Scientist: What is the starting design, and how does it sit on its target?

Colleague: It is a nanobody against the DNA replication protein DnaC from an uncultured Blautia species. The structures and binding effects here are model predictions, and experiments might show something different.

Scientist: The target sequence is MVYDTAGHIFAQFEQQKFTREEEADDHVERVLNCDLLILDDLGSEMTTSFVQSALYQIVNTRQMERRSTIISTNLTPGELARRYTPQIASRIEGEYTLLPFAGEDIRKLKKERARGN

The starting nanobody is EVQLLESGGGLVQAGDSLRLSCAASGRTFDIILMGWFRQAPGKEREFVAAIILIIGTTYYADSVKGRFTISRDNAKNTVYLQMNSLKPEDTAIYYCAAVPLTPGRIVLFFNNFDYWGQGTQVTVSS

Folding the sequences together gives this model.
């Protein structure tokens, strides 16, 4: 398990890229490979193209390896998509296909049917 | 597989305190996050508070900060919501919710709860 702030995690990824400090390499490896990552306070940091790339790497690598991630944030899903990449927003929101003829989210409709049993 | 049962709701006066409890039962060994949501008449369900069980870190909606406290019993699968300085605006059905540890899952704090209780009514009169 790794619990850390988004800003500190991104700083360690940046430090690995531009320096060869062993401590930064160890932290980056733990963030990518731990069973559970808690990425705290996403959105409080300065957003750069590097930050977007690092967040995408973390999310994509961990999902591909079937590792769980909790993201604590005050950002809405729309704010996440604008501030970070559409790929990140898609991975977070991409569990369902909207049913356009119903005008409602398919996830909401599935929940209502399950409750109605 | 997980059942959540809220208790402790009721009718109170403004300025009073109330403590809600949420007991989890069933396959609870992998629950990593628990929280409280509320829904007032004619409004959408809103986040109130959450706790990450393994580290004890707590989060609150701005509307309840300083008045409400989420806590857990380390020996039990139970979380509590201590509600102090209650206002008529706090009147709602309060729901307990939980998230299991699931491989490959990303959990946004306010959206991705899997298990929900039936709710308990809290009514605050002036």
């Amino acid at each position: 398990m790794v619990y850390d702030t988004a800003g500190h995690i991104f700083a360690q990824f940046e430090q690995q890229k531009f320096t060869r400090e062993e401590e930064a390499d160890d932290h980056v490896e733990r963030v990518l490979n731990c069973d559970l990552l808690i990425l705290d306070d996403l959105g409080s940091e300065m957003t750069t193209s590097f930050v977007q790339s690092a967040l995408y790497q973390i999310v994509n690598t961990r999902q591909m390896e079937r590792r769980s991630t909790i993201i604590s944030t005050n950002l809405t899903p729309g704010e996440l998509a604008r501030r970070y990449t559409p790929q990140i927003a898609s991975r977070i929101e991409g569990e369902y296909t909207l049913l356009p003829f119903a005008g409602e989210d398919i996830r909401k409709l599935k929940k209502e049917r399950a409750r109605g049993n | 597989e997980v059942q959540l049962l809220e208790s402790g709701g009721g009718l109170v006066q403004a300025g009073d305190s109330l403590r809600l409890s949420c007991a989890a039962s069933g396959r609870t060994f992998d629950i990593i996050l628990m929280g409280w949501f509320r829904q007032a008449p004619g409004k959408e369900r809103e986040f109130v508070a959450a706790i990450i069980l393994i580290i004890g870190t707590t989060y609150y909606a701005d509307s309840v900060k300083g008045r409400f406290t989420i806590s857990r019993d380390n020996a039990k699968n139970t979380v509590y919501l201590q509600m102090n300085s209650l206002k008529p605006e706090d009147t709602a059905i309060y729901y307990c919710a939980a998230v299991p540890l699931t491989p490959g899952r990303i959990v946004l704090f306010f959206n991705n709860f899997d298990y929900w209780g039936q709710g308990t009514q809290v009514t605050v009169s002036s």

Colleague: Numbering is sequential along each chain, with no antibody scheme. The binder's CDR3 runs alongside a target strand, where Arg105 and Val107 pair backbone to backbone with the target's Thr69 and Ile71. Its Ile106 rests against Ile71 and the target's helical residues Val59, Gln63 and Ile92. Isoleucines in CDR2 cover the target's Met1, Tyr3 and Ile38, while the binder's Tyr59 hydrogen-bonds to Asp40.

Scientist: What does Thr102Val in CDR3 do?

Colleague: Predicted binding is essentially unchanged, and the starting design remains the baseline. Both residues hydrogen-bond to the target's Ser68 through their backbone, so the threonine hydroxyl appears dispensable.

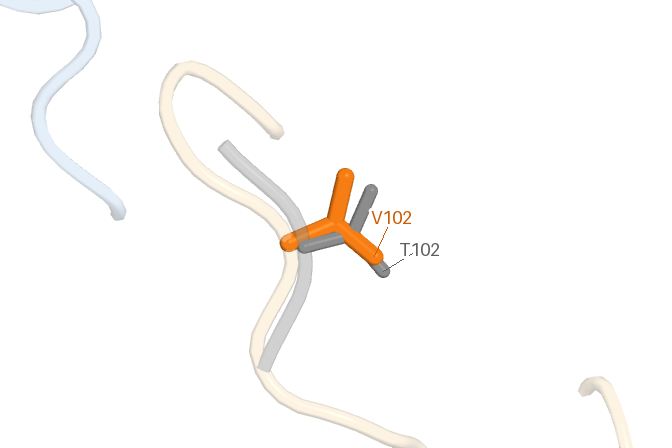
Thr102Val, with the old binder laid onto the new pose and no target residue close enough to draw; in close-ups, old side chains are gray, new ones orange and target residues blue. The close-ups each come from a single predicted structure, whose polar contacts are dashed; the text follows the consensus of the predictions, so the two can differ.

Scientist: And Phe109Gln, further along that loop?

Colleague: It is expected to reduce affinity and is dropped. Phenylalanine lies against the target's Ile70 and Ser72, whereas the glutamine variant has no reliable pose. A flexible polar side chain may cover that strand poorly.

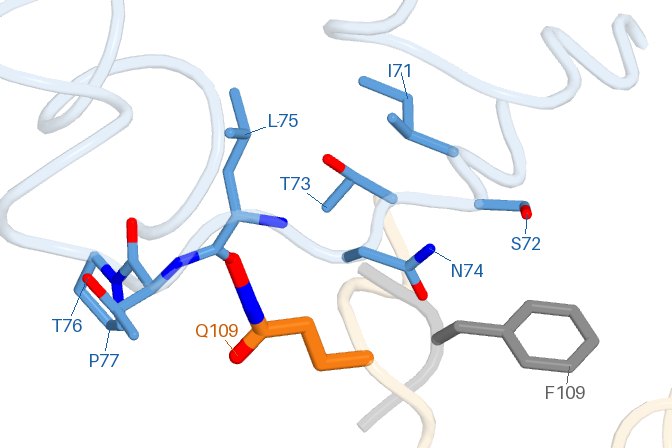
Phe109Gln, with the target's Ile71 through Pro77.

Scientist: How about Gly104Gln + Phe109Tyr, both in CDR3?

Colleague: That variant is inferior by the score, so the baseline stays. Gly104 has a backbone hydrogen bond with the target's Arg66, and Phe109 covers the strand. With the variant's placement uncertain, neither mutation can be singled out.

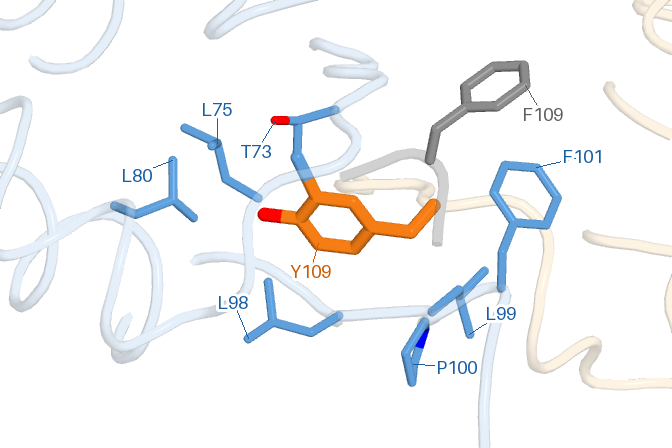
Phe109Tyr, with target residues including Thr73, Leu75, Leu80 and Phe101.

Scientist: What happens with Arg105Asn + Val107Phe?

Colleague: It is less likely to bind, by the model, and is set aside. These CDR3 positions pair with the target strand, and Val107 also touches Ile70. A bulky ring might disturb that pairing, but no dependable pose emerges to check.

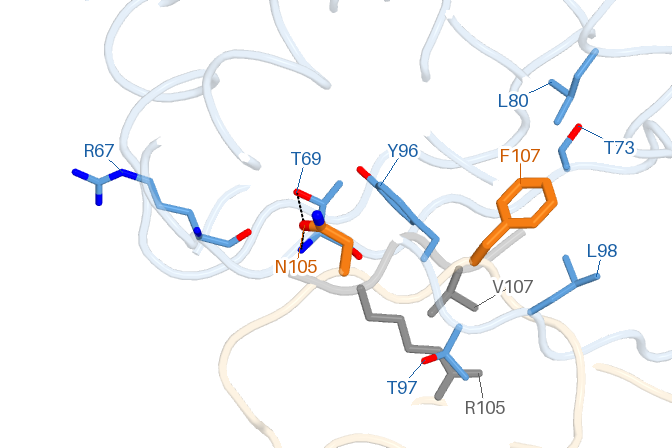
Arg105Asn + Val107Phe, with target residues including Arg67, Thr69 and Thr73.

Scientist: And Ile54Val in CDR2 with two CDR3 mutations, making Ile54Val + Leu101Val + Phe110Leu?

Colleague: Predicted binding is reduced, and none is kept. Ile54 contacts the target's Met1, Leu101 grazes Leu36 and Ser68, and Phe110 grazes Thr73 and Asn74. All three shrink, perhaps losing coverage, though the resulting pose is too uncertain to say.

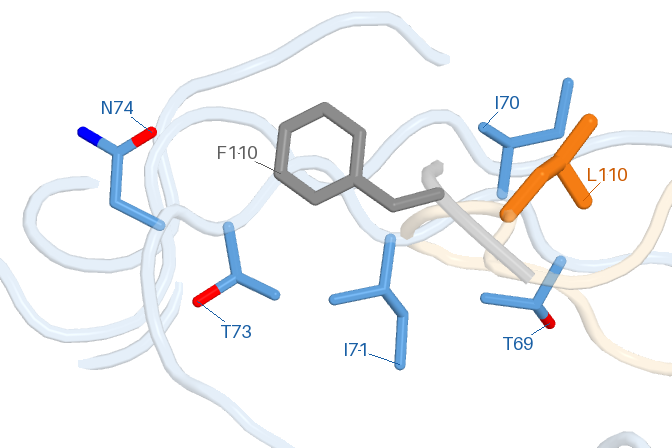
Phe110Leu laid onto the earlier pose, with the target's Thr69, Ile70, Ile71, Thr73 and Asn74.

Scientist: What about Thr57Lys in CDR2?

Colleague: It is computed to be favorable and becomes the baseline. Threonine only brushes the target's Tyr3. In a shifted pose, lysine lies along Tyr3, hydrogen-bonds to it and forms a salt bridge with Asp40. Its length and positive charge seem to suit an aromatic ring beside an acid.

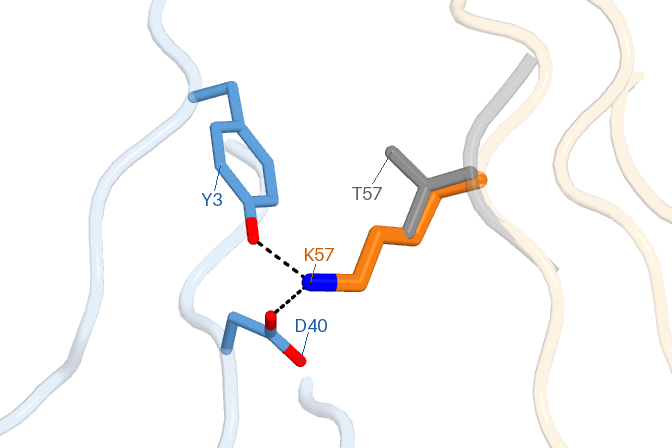
Thr57Lys, with the target's Tyr3 and Asp40.

Scientist: How does Leu33Val + Leu108Asn fare?

Colleague: It is superior by the score, and both mutations carry forward. In CDR1, Val33 reaches the target's Ile70, where leucine has no steady contact. In CDR3, Asn108 trades leucine's nonpolar contact with Ile71 and Ile92 for a hydrogen bond to the Ile92 backbone. The pose shifts, bringing the binder's Phe110 against Thr73 and Pro77 while Phe109 loses its hold on Ile70 and Ile71. This variant cannot apportion the credit.

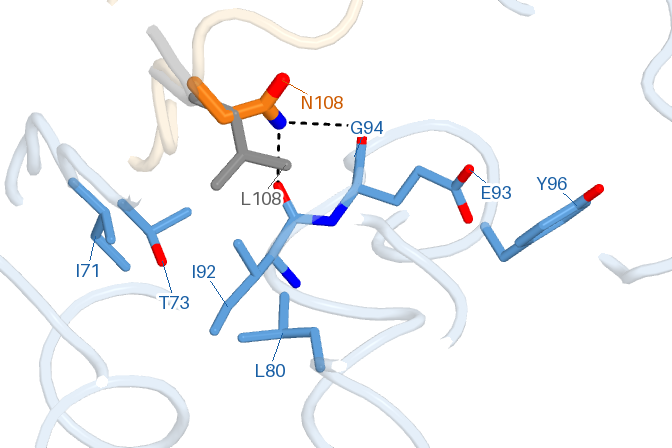
Leu108Asn, with target residues including Ile71, Thr73, Ile92 and Glu93.

Scientist: And Asn112Asp, late in CDR3?

Colleague: Predicted binding is sharply reduced, so Asn112 stays. Asparagine skims the target's Glu93, and aspartate skims Ile92 and Glu93, while the binder's Val33, Pro103 and Phe110 lose contacts. An acid near Glu93 without a positive partner may be repelled in this pose.

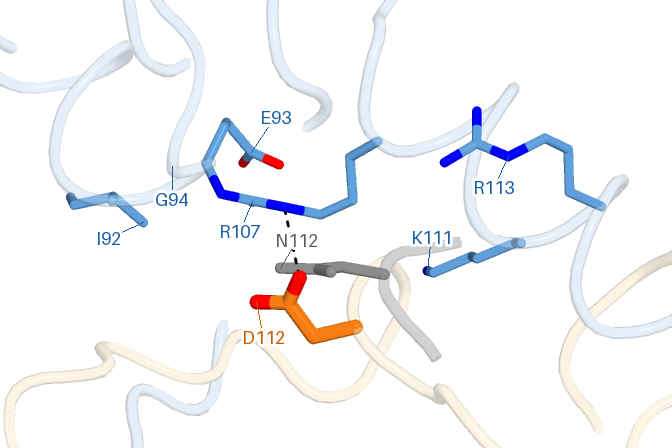
Asn112Asp, with target residues including Ile92, Glu93 and Lys111.

Scientist: What does Gly104Val do in CDR3?

Colleague: It is computed to be strongly unfavorable and is discarded. The backbone bond to the target's Arg66 disappears, and valine merely grazes Glu95. As the pose shifts, the binder's Ile106 leaves Val59 and Gln63, and Val107 unpairs from Thr69. The loop may need a backbone shape that glycine adopts more easily.

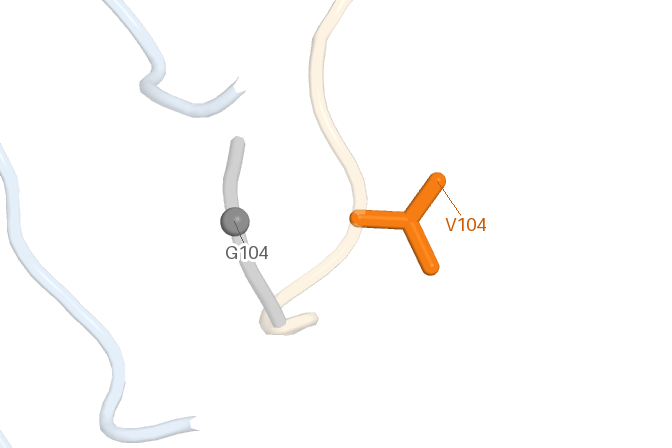
Gly104Val, with the old binder laid onto the new pose and no target residue close enough to draw.

Scientist: What about Asp30Asn + Val107Ile + Phe109Val?

Colleague: This variant is more likely to bind, by the model, and becomes the baseline. Position 30 in CDR1 has no steady contact either way, and Ile107 keeps valine's contacts. Val109 still touches the target's Ser72 and adds a backbone bond with Ile71. The binder's Asn111 gains a hydrogen bond to Glu93, though Lys57 and Asn108 lose theirs to Tyr3 and Ile92. Beta-branched residues favor strands, so better pairing is plausible, but no mutation is isolated.

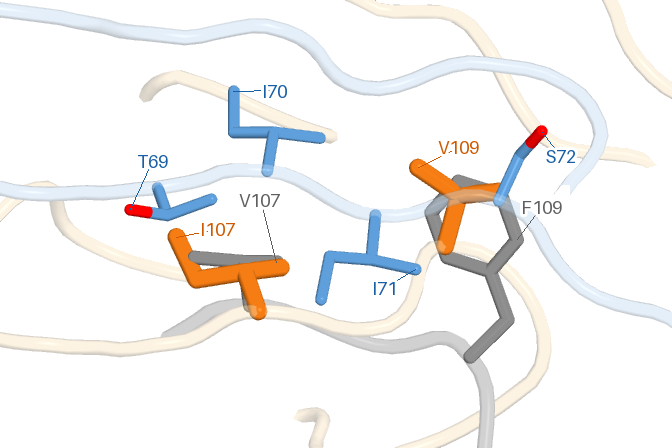
Val107Ile + Phe109Val, with the target's Thr69 through Ser72.

Scientist: And Gly104Pro?

Colleague: It is inferior by the score, so glycine remains. Proline touches the target's Gln63 and Arg66 but gives up glycine's backbone bonds with Arg66 and Ser68, and the binder's Thr102 and Pro103 lose contacts too. Proline is rigid and lacks an amide hydrogen, which again suggests that the backbone matters here.

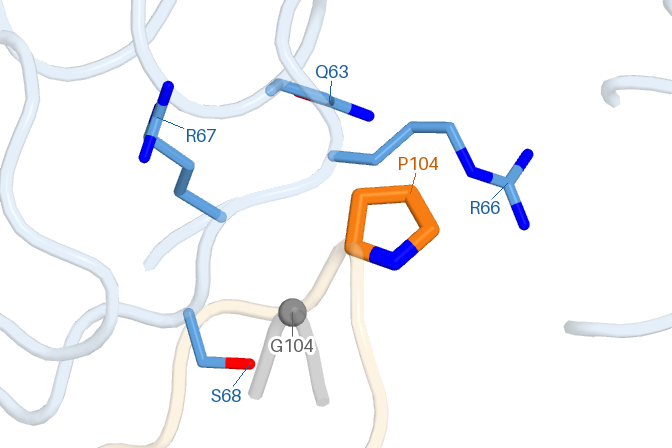
Gly104Pro, with the target's Gln63, Arg66, Arg67 and Ser68.

Scientist: How does Phe110Tyr in CDR3 turn out?

Colleague: It is expected to enhance affinity and joins the baseline. Tyrosine keeps the ring's contacts with the target's Ser72 and Thr73 and extends to Asn74, while the binder's Asn108 gains a hydrogen bond to the Thr73 backbone. A hydroxyl-bearing ring probably suits this polar loop.

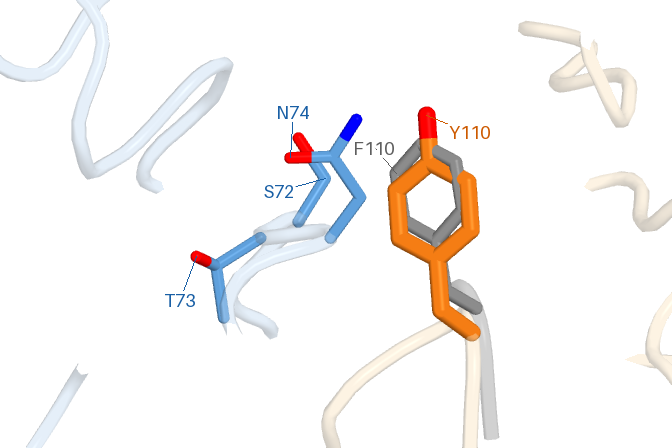
Phe110Tyr, with the target's Ser72, Thr73 and Asn74.

Scientist: What about Lys57Trp in CDR2?

Colleague: The two are about level by the score, so lysine stays. Tryptophan gives up the salt bridge to the target's Asp40 but spreads over Tyr3, Ile38 and Asp40. Broad coverage apparently compensates for the lost charge pair.

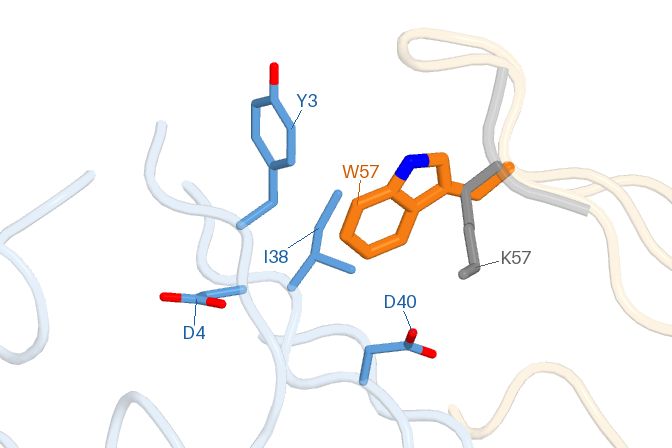
Lys57Trp, with the target's Tyr3, Asp4, Ile38 and Asp40.

Scientist: And Pro103Glu in CDR3?

Colleague: Predicted binding hardly moves, and proline is retained. Glutamate keeps contact with the target's Arg66 and adds a salt bridge to it. The cost of desolvating the charges or loosening the loop may cancel that gain.

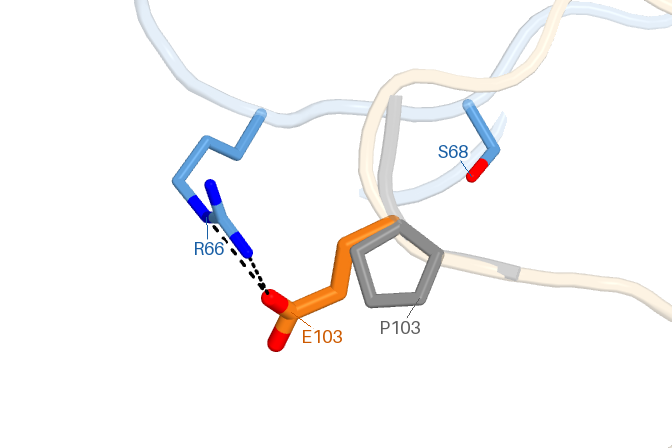
Pro103Glu, with the target's Arg66 and Ser68.

Scientist: What happens with the reversion Asn108Leu?

Colleague: It is computed to be unfavorable, so Asn108 stays. Leucine returns to the target's Ile71 and Ile92 but loses the hydrogen bond to the Thr73 backbone. The pose shifts, and the binder's Tyr110 leaves Ser72 and Asn74. Asparagine thus seems to help position this stretch of CDR3.

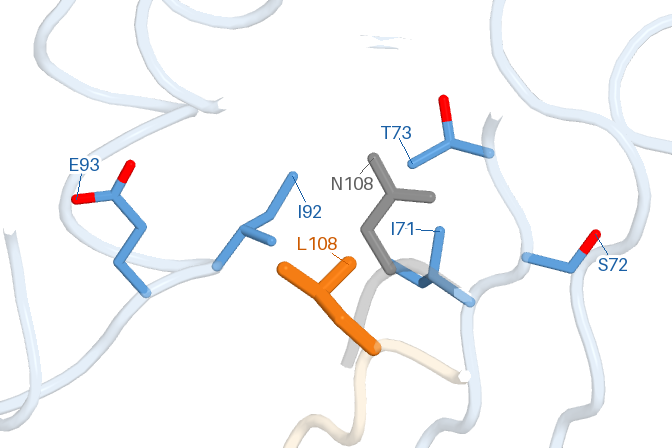
Asn108Leu, with the target's Ile71, Ser72, Thr73, Ile92 and Glu93.

Scientist: How about Ile31Thr + Asn112Asp?

Colleague: Predicted binding is improved, and both enter the baseline. Position 31 in CDR1 has no steady contact before or after. In a shifted pose, Asp112 exchanges asparagine's hydrogen bond to the target's Glu93 backbone for a salt bridge with the target's Lys111. That partner, missing earlier, may explain why aspartate is now accommodated, although Thr31 or the intervening mutations could contribute.

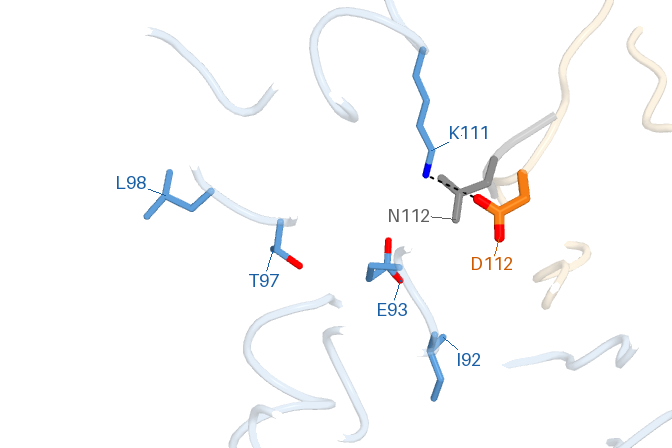
Asn112Asp, with target residues including Ile92, Glu93 and Lys111.

Scientist: And Ile55Leu + Ile107Val + Asn111Lys?

Colleague: The combination is about neutral by the model and is not adopted. Leu55 in CDR2 covers the target's Met1, Tyr3 and Ile38 as isoleucine does, and Val107 preserves the strand pairing. The binder's new Lys111 bridges to Glu93 where asparagine has no steady contact, yet no net gain follows.

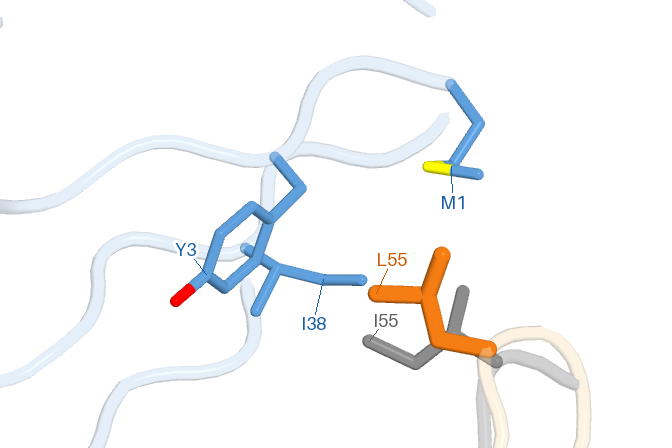
Ile55Leu, with the target's Met1, Tyr3 and Ile38.

Scientist: What does Ile107Thr + Tyr110Glu do in CDR3?

Colleague: It is far less likely to bind, by the model, and the baseline holds. Ile107 pairs with the target's Thr69 and Ile71, and Tyr110 covers Ser72 through Asn74. The variant has no trustworthy pose, so losing the nonpolar side chain, losing the ring or adding charge could each be responsible.

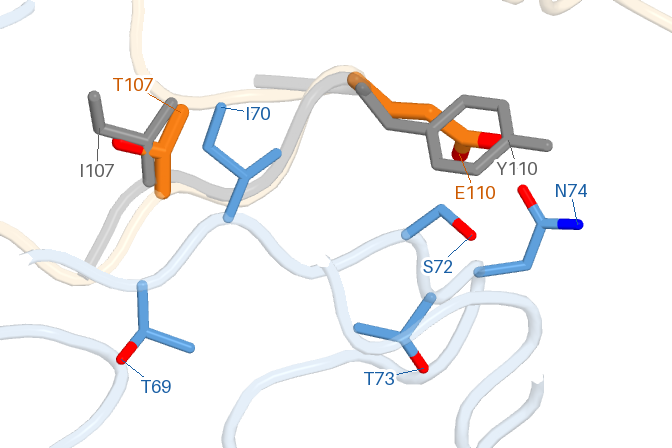
Ile107Thr + Tyr110Glu laid onto the earlier pose, with the target's Thr69, Ile70, Ser72, Thr73 and Asn74.

Scientist: Which design is best overall?

Colleague: The one carrying Asp30Asn + Ile31Thr + Leu33Val + Thr57Lys + Val107Ile + Leu108Asn + Phe109Val + Phe110Tyr + Asn112Asp. It is far superior to the start by the score, with a confidently predicted interface.

Its sequence is EVQLLESGGGLVQAGDSLRLSCAASGRTFNTIVMGWFRQAPGKEREFVAAIILIIGKTYYADSVKGRFTISRDNAKNTVYLQMNSLKPEDTAIYYCAAVPLTPGRIINVYNDFDYWGQGTQVTVSS

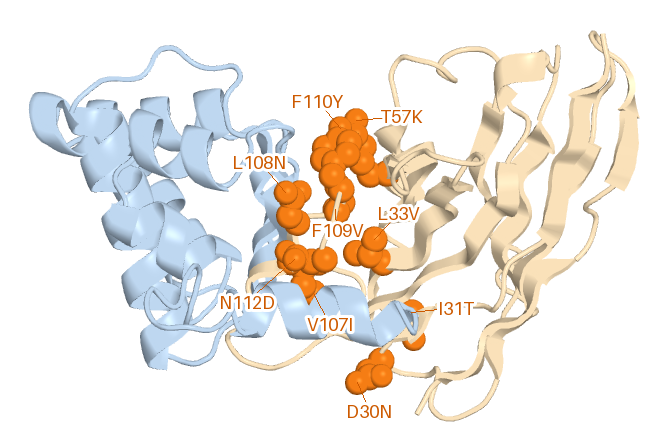
The final complex, with the target pale blue, the binder pale orange and side chains that differ from the start as orange spheres.

Scientist: So what does this target want from a binder?

Colleague: The predictions favor a CDR3 that pairs backbone to backbone with the target's Thr69 and Ile71. On the binder, that goes with glycine at 104, isoleucine at 106 against the helices, valine or isoleucine at 107, and a nonpolar residue such as valine at 109. Asparagine at 108 and tyrosine at 110 suit the loop around the target's Thr73.

In CDR2, they favor aliphatic side chains over the target's Met1, Tyr3 and Ile38, with lysine or tryptophan at binder position 57 reaching Asp40. Binder positions 102 and 103 tolerate the replacements tried.

They disfavor replacing Gly104, glutamine at 109, leucine at 108 in the later pose, and threonine at 107 combined with glutamate at 110. Aspartate at 112 appears useful only where it can reach the target's Lys111, and an added salt bridge does not by itself guarantee better predicted binding.